# Shaping a nanobody against a Pseudomonas antitoxin-family protein

The target is a Pseudomonas protein containing an antitoxin Xre/MbcA/ParS toxin-binding domain, and the sequence here may be just one domain of it. The site is mostly helical and mixes nonpolar and charged side chains.

Target sequence: MEPTRIKAWCEQSIFSTHALIHVISISTLHRRLARGQRLTLGESDRLFRLAHVTAMAEAVFGSKQKARCWLCKPKLRFAGTPPIALLSTYLGTRLIEELLIEYADRLAF

Starting nanobody (VHH), 124 residues: QVQLVESGGGLVQAGGSLRLSCAASRRILVFFDFAWFRQAPGKEREFVAKINARDGSTTYGDSVKGRFTISRDKGKNTVYLQMDSLKPEDTAVYYCAAGFNYYGPLTEGNANYWGQGTQVTVSS

All structures and binding outcomes here are computer predictions, not measurements. Numbering runs sequentially along each chain, without an antibody scheme. Each candidate changes the binder and is compared with the reference, the best design so far.

## 1. Positions 27, 31 and 32

Problem: In the binder's CDR1, R27 touches target A104, D105 and F109. F31 covers target M56, A59, V60, L100, I101 and A104, while F32 meets target H52. Do R27→Q, F31→S and F32→I together alter predicted binding?

Solution: Yes, it is far weaker, and no reliable pose emerges. Stripping the ring from F31 is a plausible cause, but the three changes cannot be separated.

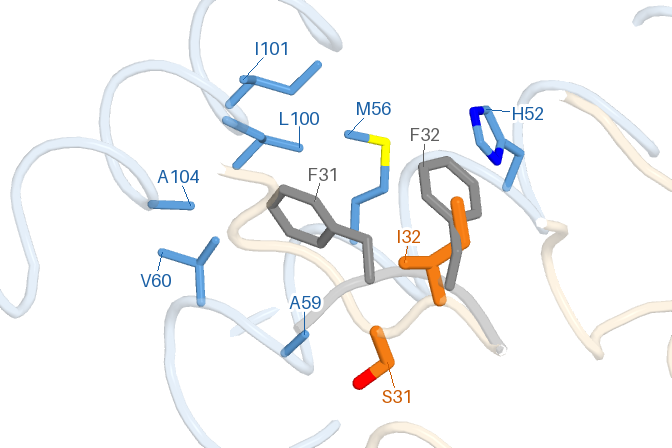
F31→S and F32→I are overlaid on the earlier pose near target H52, M56 and I101, with old side chains gray, new ones orange and target residues blue. In every panel, a dashed line is a polar contact in that particular model; the text counts only contacts that most of the models share.

## 2. Position 103

Problem: Y103 in CDR3 rests against target F48. Is Y103→P preferred for engaging the target?

Solution: No, neither is predicted to bind better. Proline still meets target F48 and adds a backbone hydrogen bond to target R5, while binder R54 loses its salt bridge to target E58. These may offset each other.

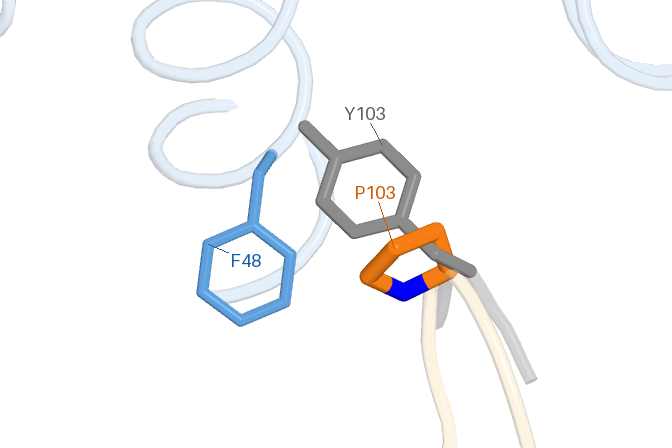
Y103→P is shown beside target F48.

## 3. Positions 27, 31 and 100

Problem: R27 and F31 retain their starting contacts, and F100 in CDR3 lies against target A51, H52 and A55. Do R27→N, F31→L and F100→Q make the binder stickier?

Solution: Yes, it is predicted to be stickier and becomes the reference. N27 keeps the backbone hydrogen bond to target D105 and adds a bond to the backbone of target A104. L31 covers a smaller patch, target M56, I101 and A104, and Q100 hydrogen-bonds to target H52. The new polar contacts may help, though no single change can take the credit.

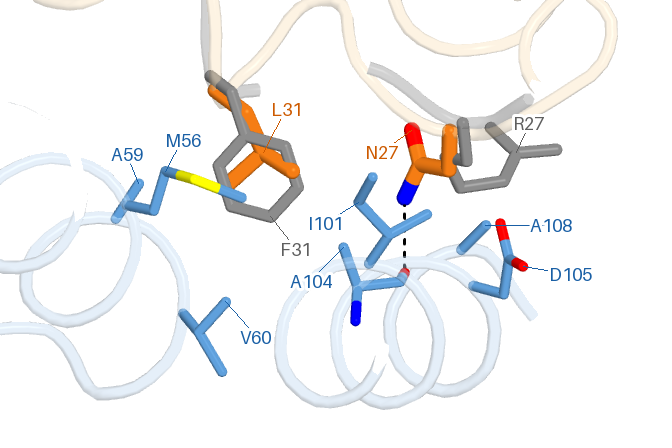
F31→L and R27→N appear with target M56, I101, A104 and D105.

## 4. Position 26

Problem: R26 in CDR1 forms salt bridges with target E98 and D105 and leans on target I101. Is R26→K deleterious?

Solution: Yes, predicted binding weakens. Lysine touches target D105 but forms neither salt bridge. Arginine's longer reach and broad charged tip probably let it span both acids.

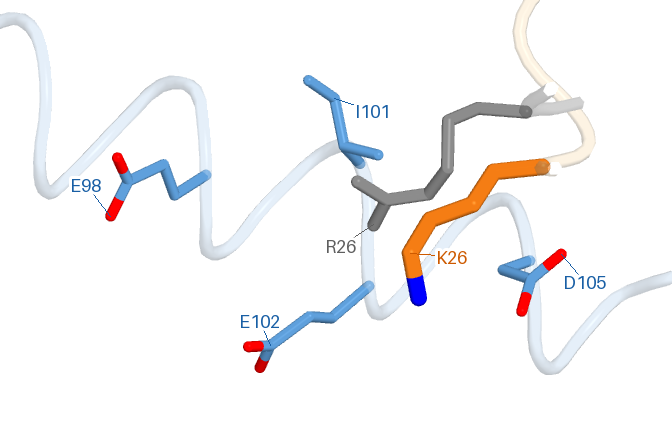
R26→K is drawn near target E98, I101 and D105.

## 5. Position 104

Problem: G104 in CDR3 only grazes target R5. Does G104→N send predicted binding up, down or leave it flat?

Solution: Flat. Asparagine reaches target F48, and binder Y103 picks up target A51, but these extra contacts seem to matter little.

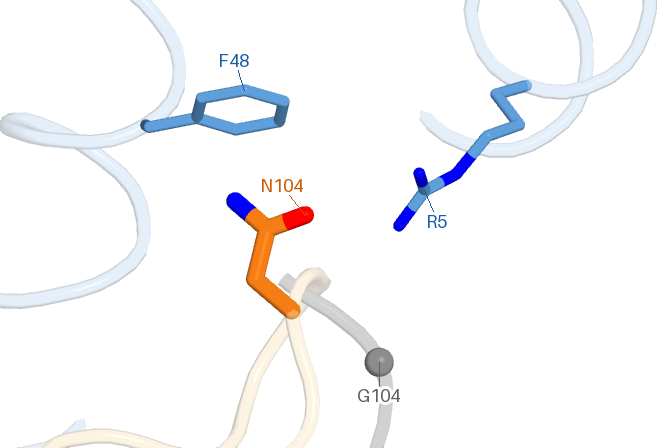
G104→N is shown with target R5 and F48.

## 6. Position 100

Problem: Q100 rests on target H52 and hydrogen-bonds to it. Does Q100→N bind any differently?

Solution: No, the prediction is essentially unchanged. The shorter amide keeps both interactions, so either length apparently serves.

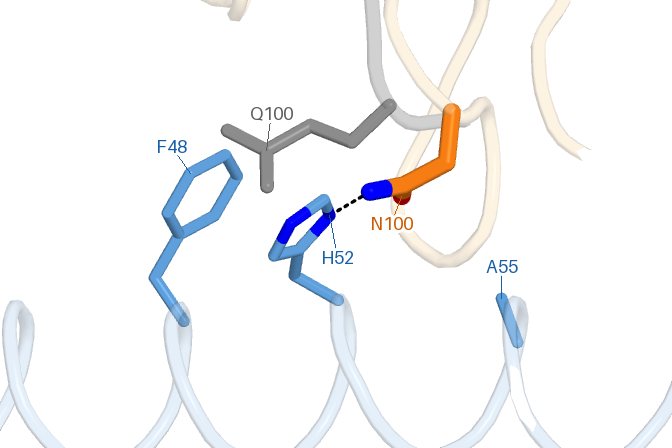
Q100→N appears beside target H52.

## 7. Position 102

Problem: Y102 in CDR3 lies against target A51 and A55. Is Y102→L preferred over the reference?

Solution: No, they are predicted to bind about equally. Leucine covers the same alanines, suggesting that neither the ring nor its hydroxyl is needed.

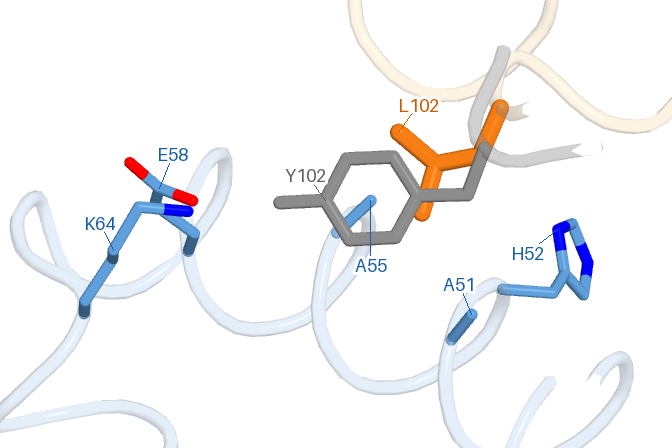
Y102→L is drawn with target A51, H52 and A55.

## 8. Position 31

Problem: L31 nestles against target M56, I101 and A104. Does L31→T make the binder stickier?

Solution: No, it is predicted to be far less sticky, with no dependable pose. Threonine is probably too short and polar for this greasy patch.

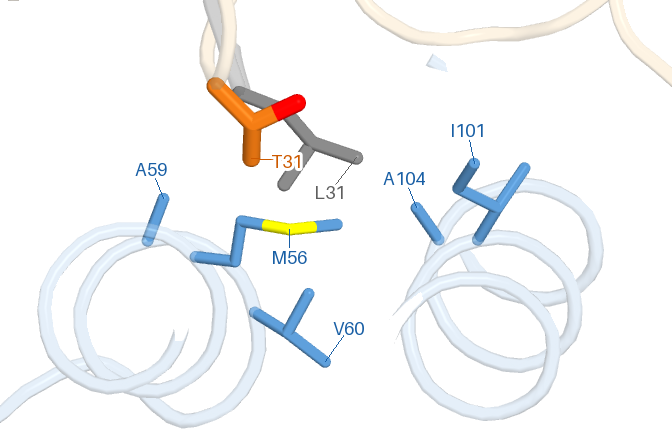
L31→T is shown near target M56, I101 and A104.

## 9. Position 102

Problem: The reference still has Y102 against target A51 and A55. Is Y102→W deleterious?

Solution: No, it is predicted to be neutral. Tryptophan keeps target A51 and trades A55 for W9. The position seems to accept several large side chains.

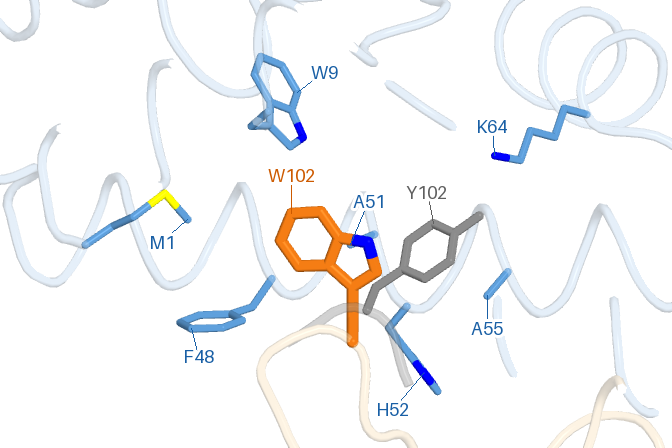
Y102→W appears among target W9, A51 and A55.

## 10. Positions 27, 100 and 102

Problem: N27 bonds to target A104 and D105, Q100 bonds to target H52, and Y102 touches target A51 and A55. With N27→D, Q100→R and Y102→F, is predicted binding up, down or flat?

Solution: Sharply down, and the binder finds no convincing placement. Aspartate may repel target D105, and arginine may fit poorly by target H52. Phenylalanine is a less likely culprit given the tolerance at 102, but none is tested alone.

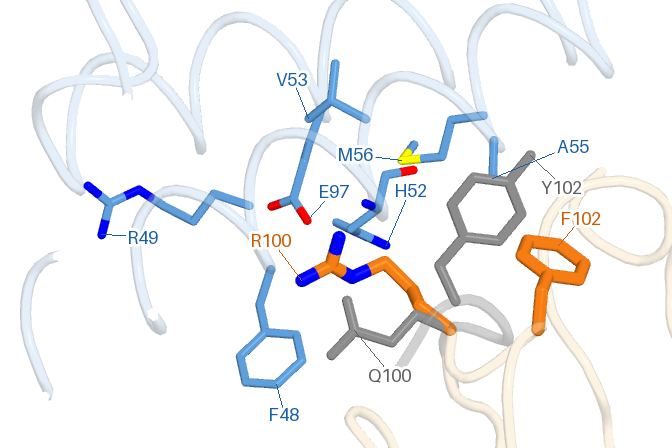
Y102→F and Q100→R are overlaid on the earlier pose near target F48, H52 and A55.

## 11. Position 30

Problem: V30 in CDR1 just brushes target A59. Does V30→R bind any differently?

Solution: Yes, it is predicted to bind more strongly and becomes the reference. Arginine also hardly reaches target A59, so the contacts do not explain the gain.

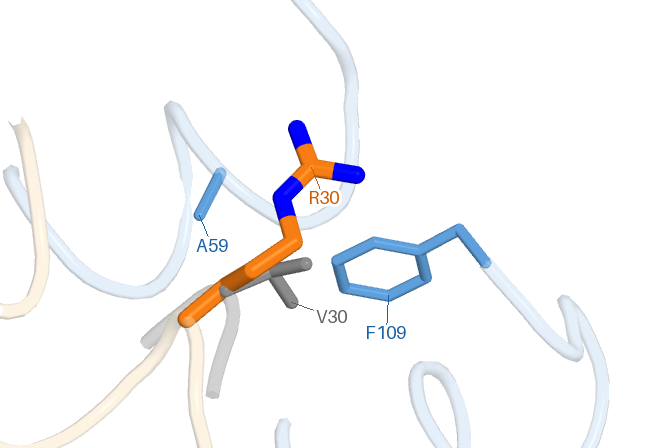
V30→R is drawn with target A59 and F109.

## 12. Position 32

Problem: F32 sits against target H52 and M56. Is F32→Y preferred for engaging the target?

Solution: Yes, it is predicted to bind better and is carried forward. Tyrosine keeps both contacts and hydrogen-bonds to target E97, while binder Y113 gains a bond to target R94. The hydroxyl likely adds a polar anchor without sacrificing the ring's fit.

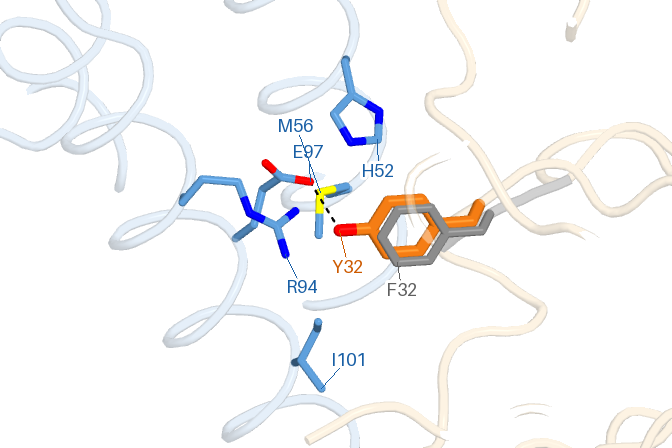
F32→Y is shown with target H52, M56, R94 and E97.

## 13. Position 31

Problem: L31 now touches target M56 and I101. Does L31→F make the binder stickier?

Solution: No, it is less sticky in the prediction. The ring additionally reaches target A59, V60, L100 and A104, but binder Y32 loses target M56, and binder N112 loses a hydrogen bond to target E97. The extra bulk may unsettle neighbouring contacts.

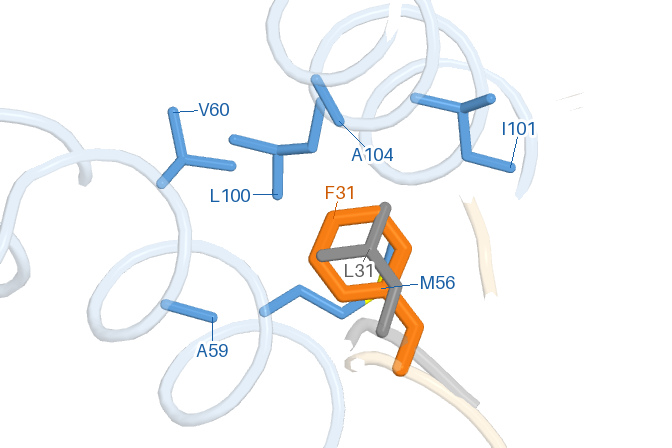
L31→F appears among target M56, V60, L100 and I101.

## 14. Position 28

Problem: I28 in CDR1 presses on target I101. Is I28→M deleterious?

Solution: Yes, severely so in the prediction, which yields no trustworthy pose. Methionine is also nonpolar, so isoleucine's compact, branched shape may be what supports the contact or the loop.

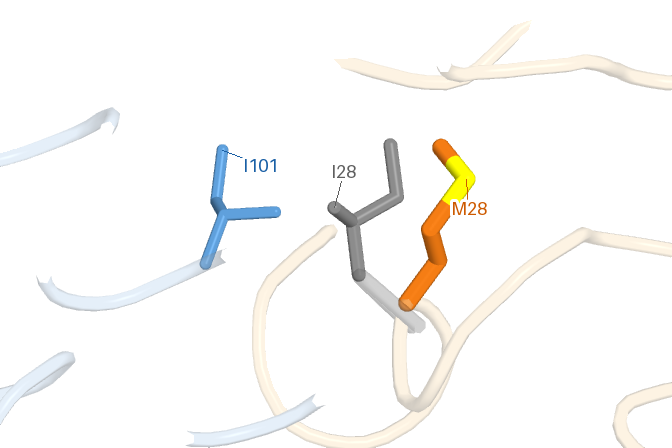
I28→M is drawn beside target I101.

## 15. Positions 27, 28 and 31

Problem: N27 bonds to target A104 and D105, I28 meets target I101, and L31 meets target M56 and I101. With N27→P, I28→V and L31→H, is predicted binding up, down or flat?

Solution: Far down, without a credible pose. Proline lacks a backbone NH and asparagine's amide, and histidine brings polarity to a nonpolar patch. Any of the three changes could contribute.

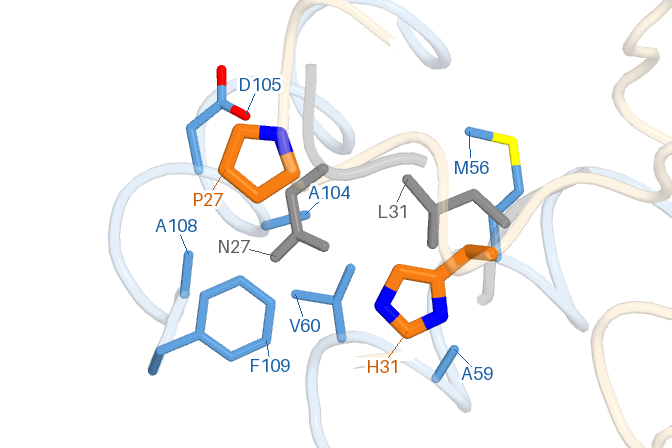
L31→H and N27→P are overlaid on the earlier pose near target M56, A104 and D105.

## 16. Position 32

Problem: Y32 lies on target H52 and M56 and bonds to target E97. Does Y32→T bind any differently?

Solution: Yes, far more weakly in the prediction. Threonine scarcely reaches target H52 or M56, the pose shifts, and binder Y113 loses its bond to target R94. A hydroxyl apparently needs the ring to carry it to target E97.

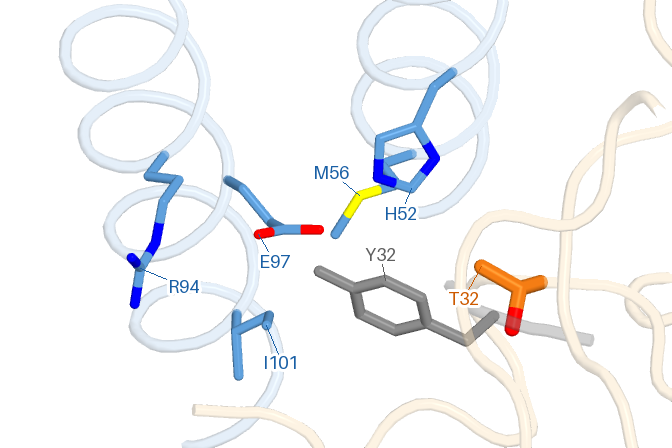
Y32→T is shown with target H52, M56 and E97.

## 17. Positions 28, 100 and 103

Problem: I28 touches target I101, Q100 rests on target H52, and Y103 skims target F48. Is the candidate with I28→V, Q100→I and Y103→R preferred?

Solution: No, the reference is predicted to bind far better. V28 and I100 keep their partners, and R103 grazes the like-charged target R5. Binder Y32 and N112 both lose their bonds to target E97, which may explain the drop, though the responsible change is unclear.

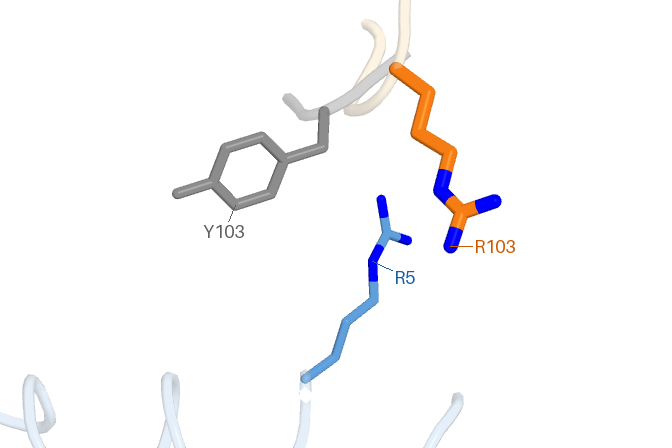
Y103→R appears beside target R5.

## The resulting design

Candidate 12 is the best overall, carrying R27→N, V30→R, F31→L, F32→Y and F100→Q. It is predicted to bind far better than the start, with moderate confidence in the modelled interface.

Final sequence: QVQLVESGGGLVQAGGSLRLSCAASRNILRLYDFAWFRQAPGKEREFVAKINARDGSTTYGDSVKGRFTISRDKGKNTVYLQMDSLKPEDTAVYYCAAGQNYYGPLTEGNANYWGQGTQVTVSS

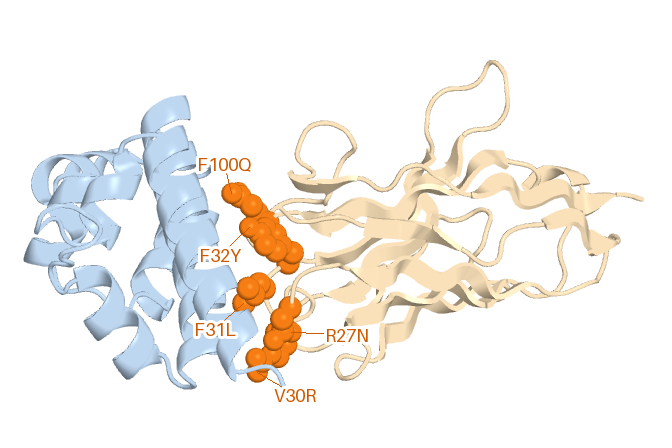
The whole complex shows the target in pale blue, the binder in pale orange and the changed side chains as orange spheres.

## What the target wants

The predictions favor an interface carried by the binder's CDR1. Arginine at 26 bridges target E98 and D105, and asparagine at 27 bonds to target A104 and D105, though it is never tested alone. Isoleucine at 28 and leucine at 31 suit the nonpolar surface around target I101. Tyrosine at 32 combines contact with target H52 and M56 with a bond to E97. Arginine at 30 is favored for unclear reasons.

Binder R54, N112 and Y113 add polar links to target E58, E97 and R94, respectively. Elsewhere CDR3 is more forgiving, accepting either amide at 100, leucine or a large ring at 102, and the single changes tried at 103 and 104.

The predictions argue against lysine at 26, methionine at 28, and threonine at 31 or 32. Phenylalanine at 31 also trails leucine despite touching more of the target, so added contact is best judged by what it costs the neighbouring residues.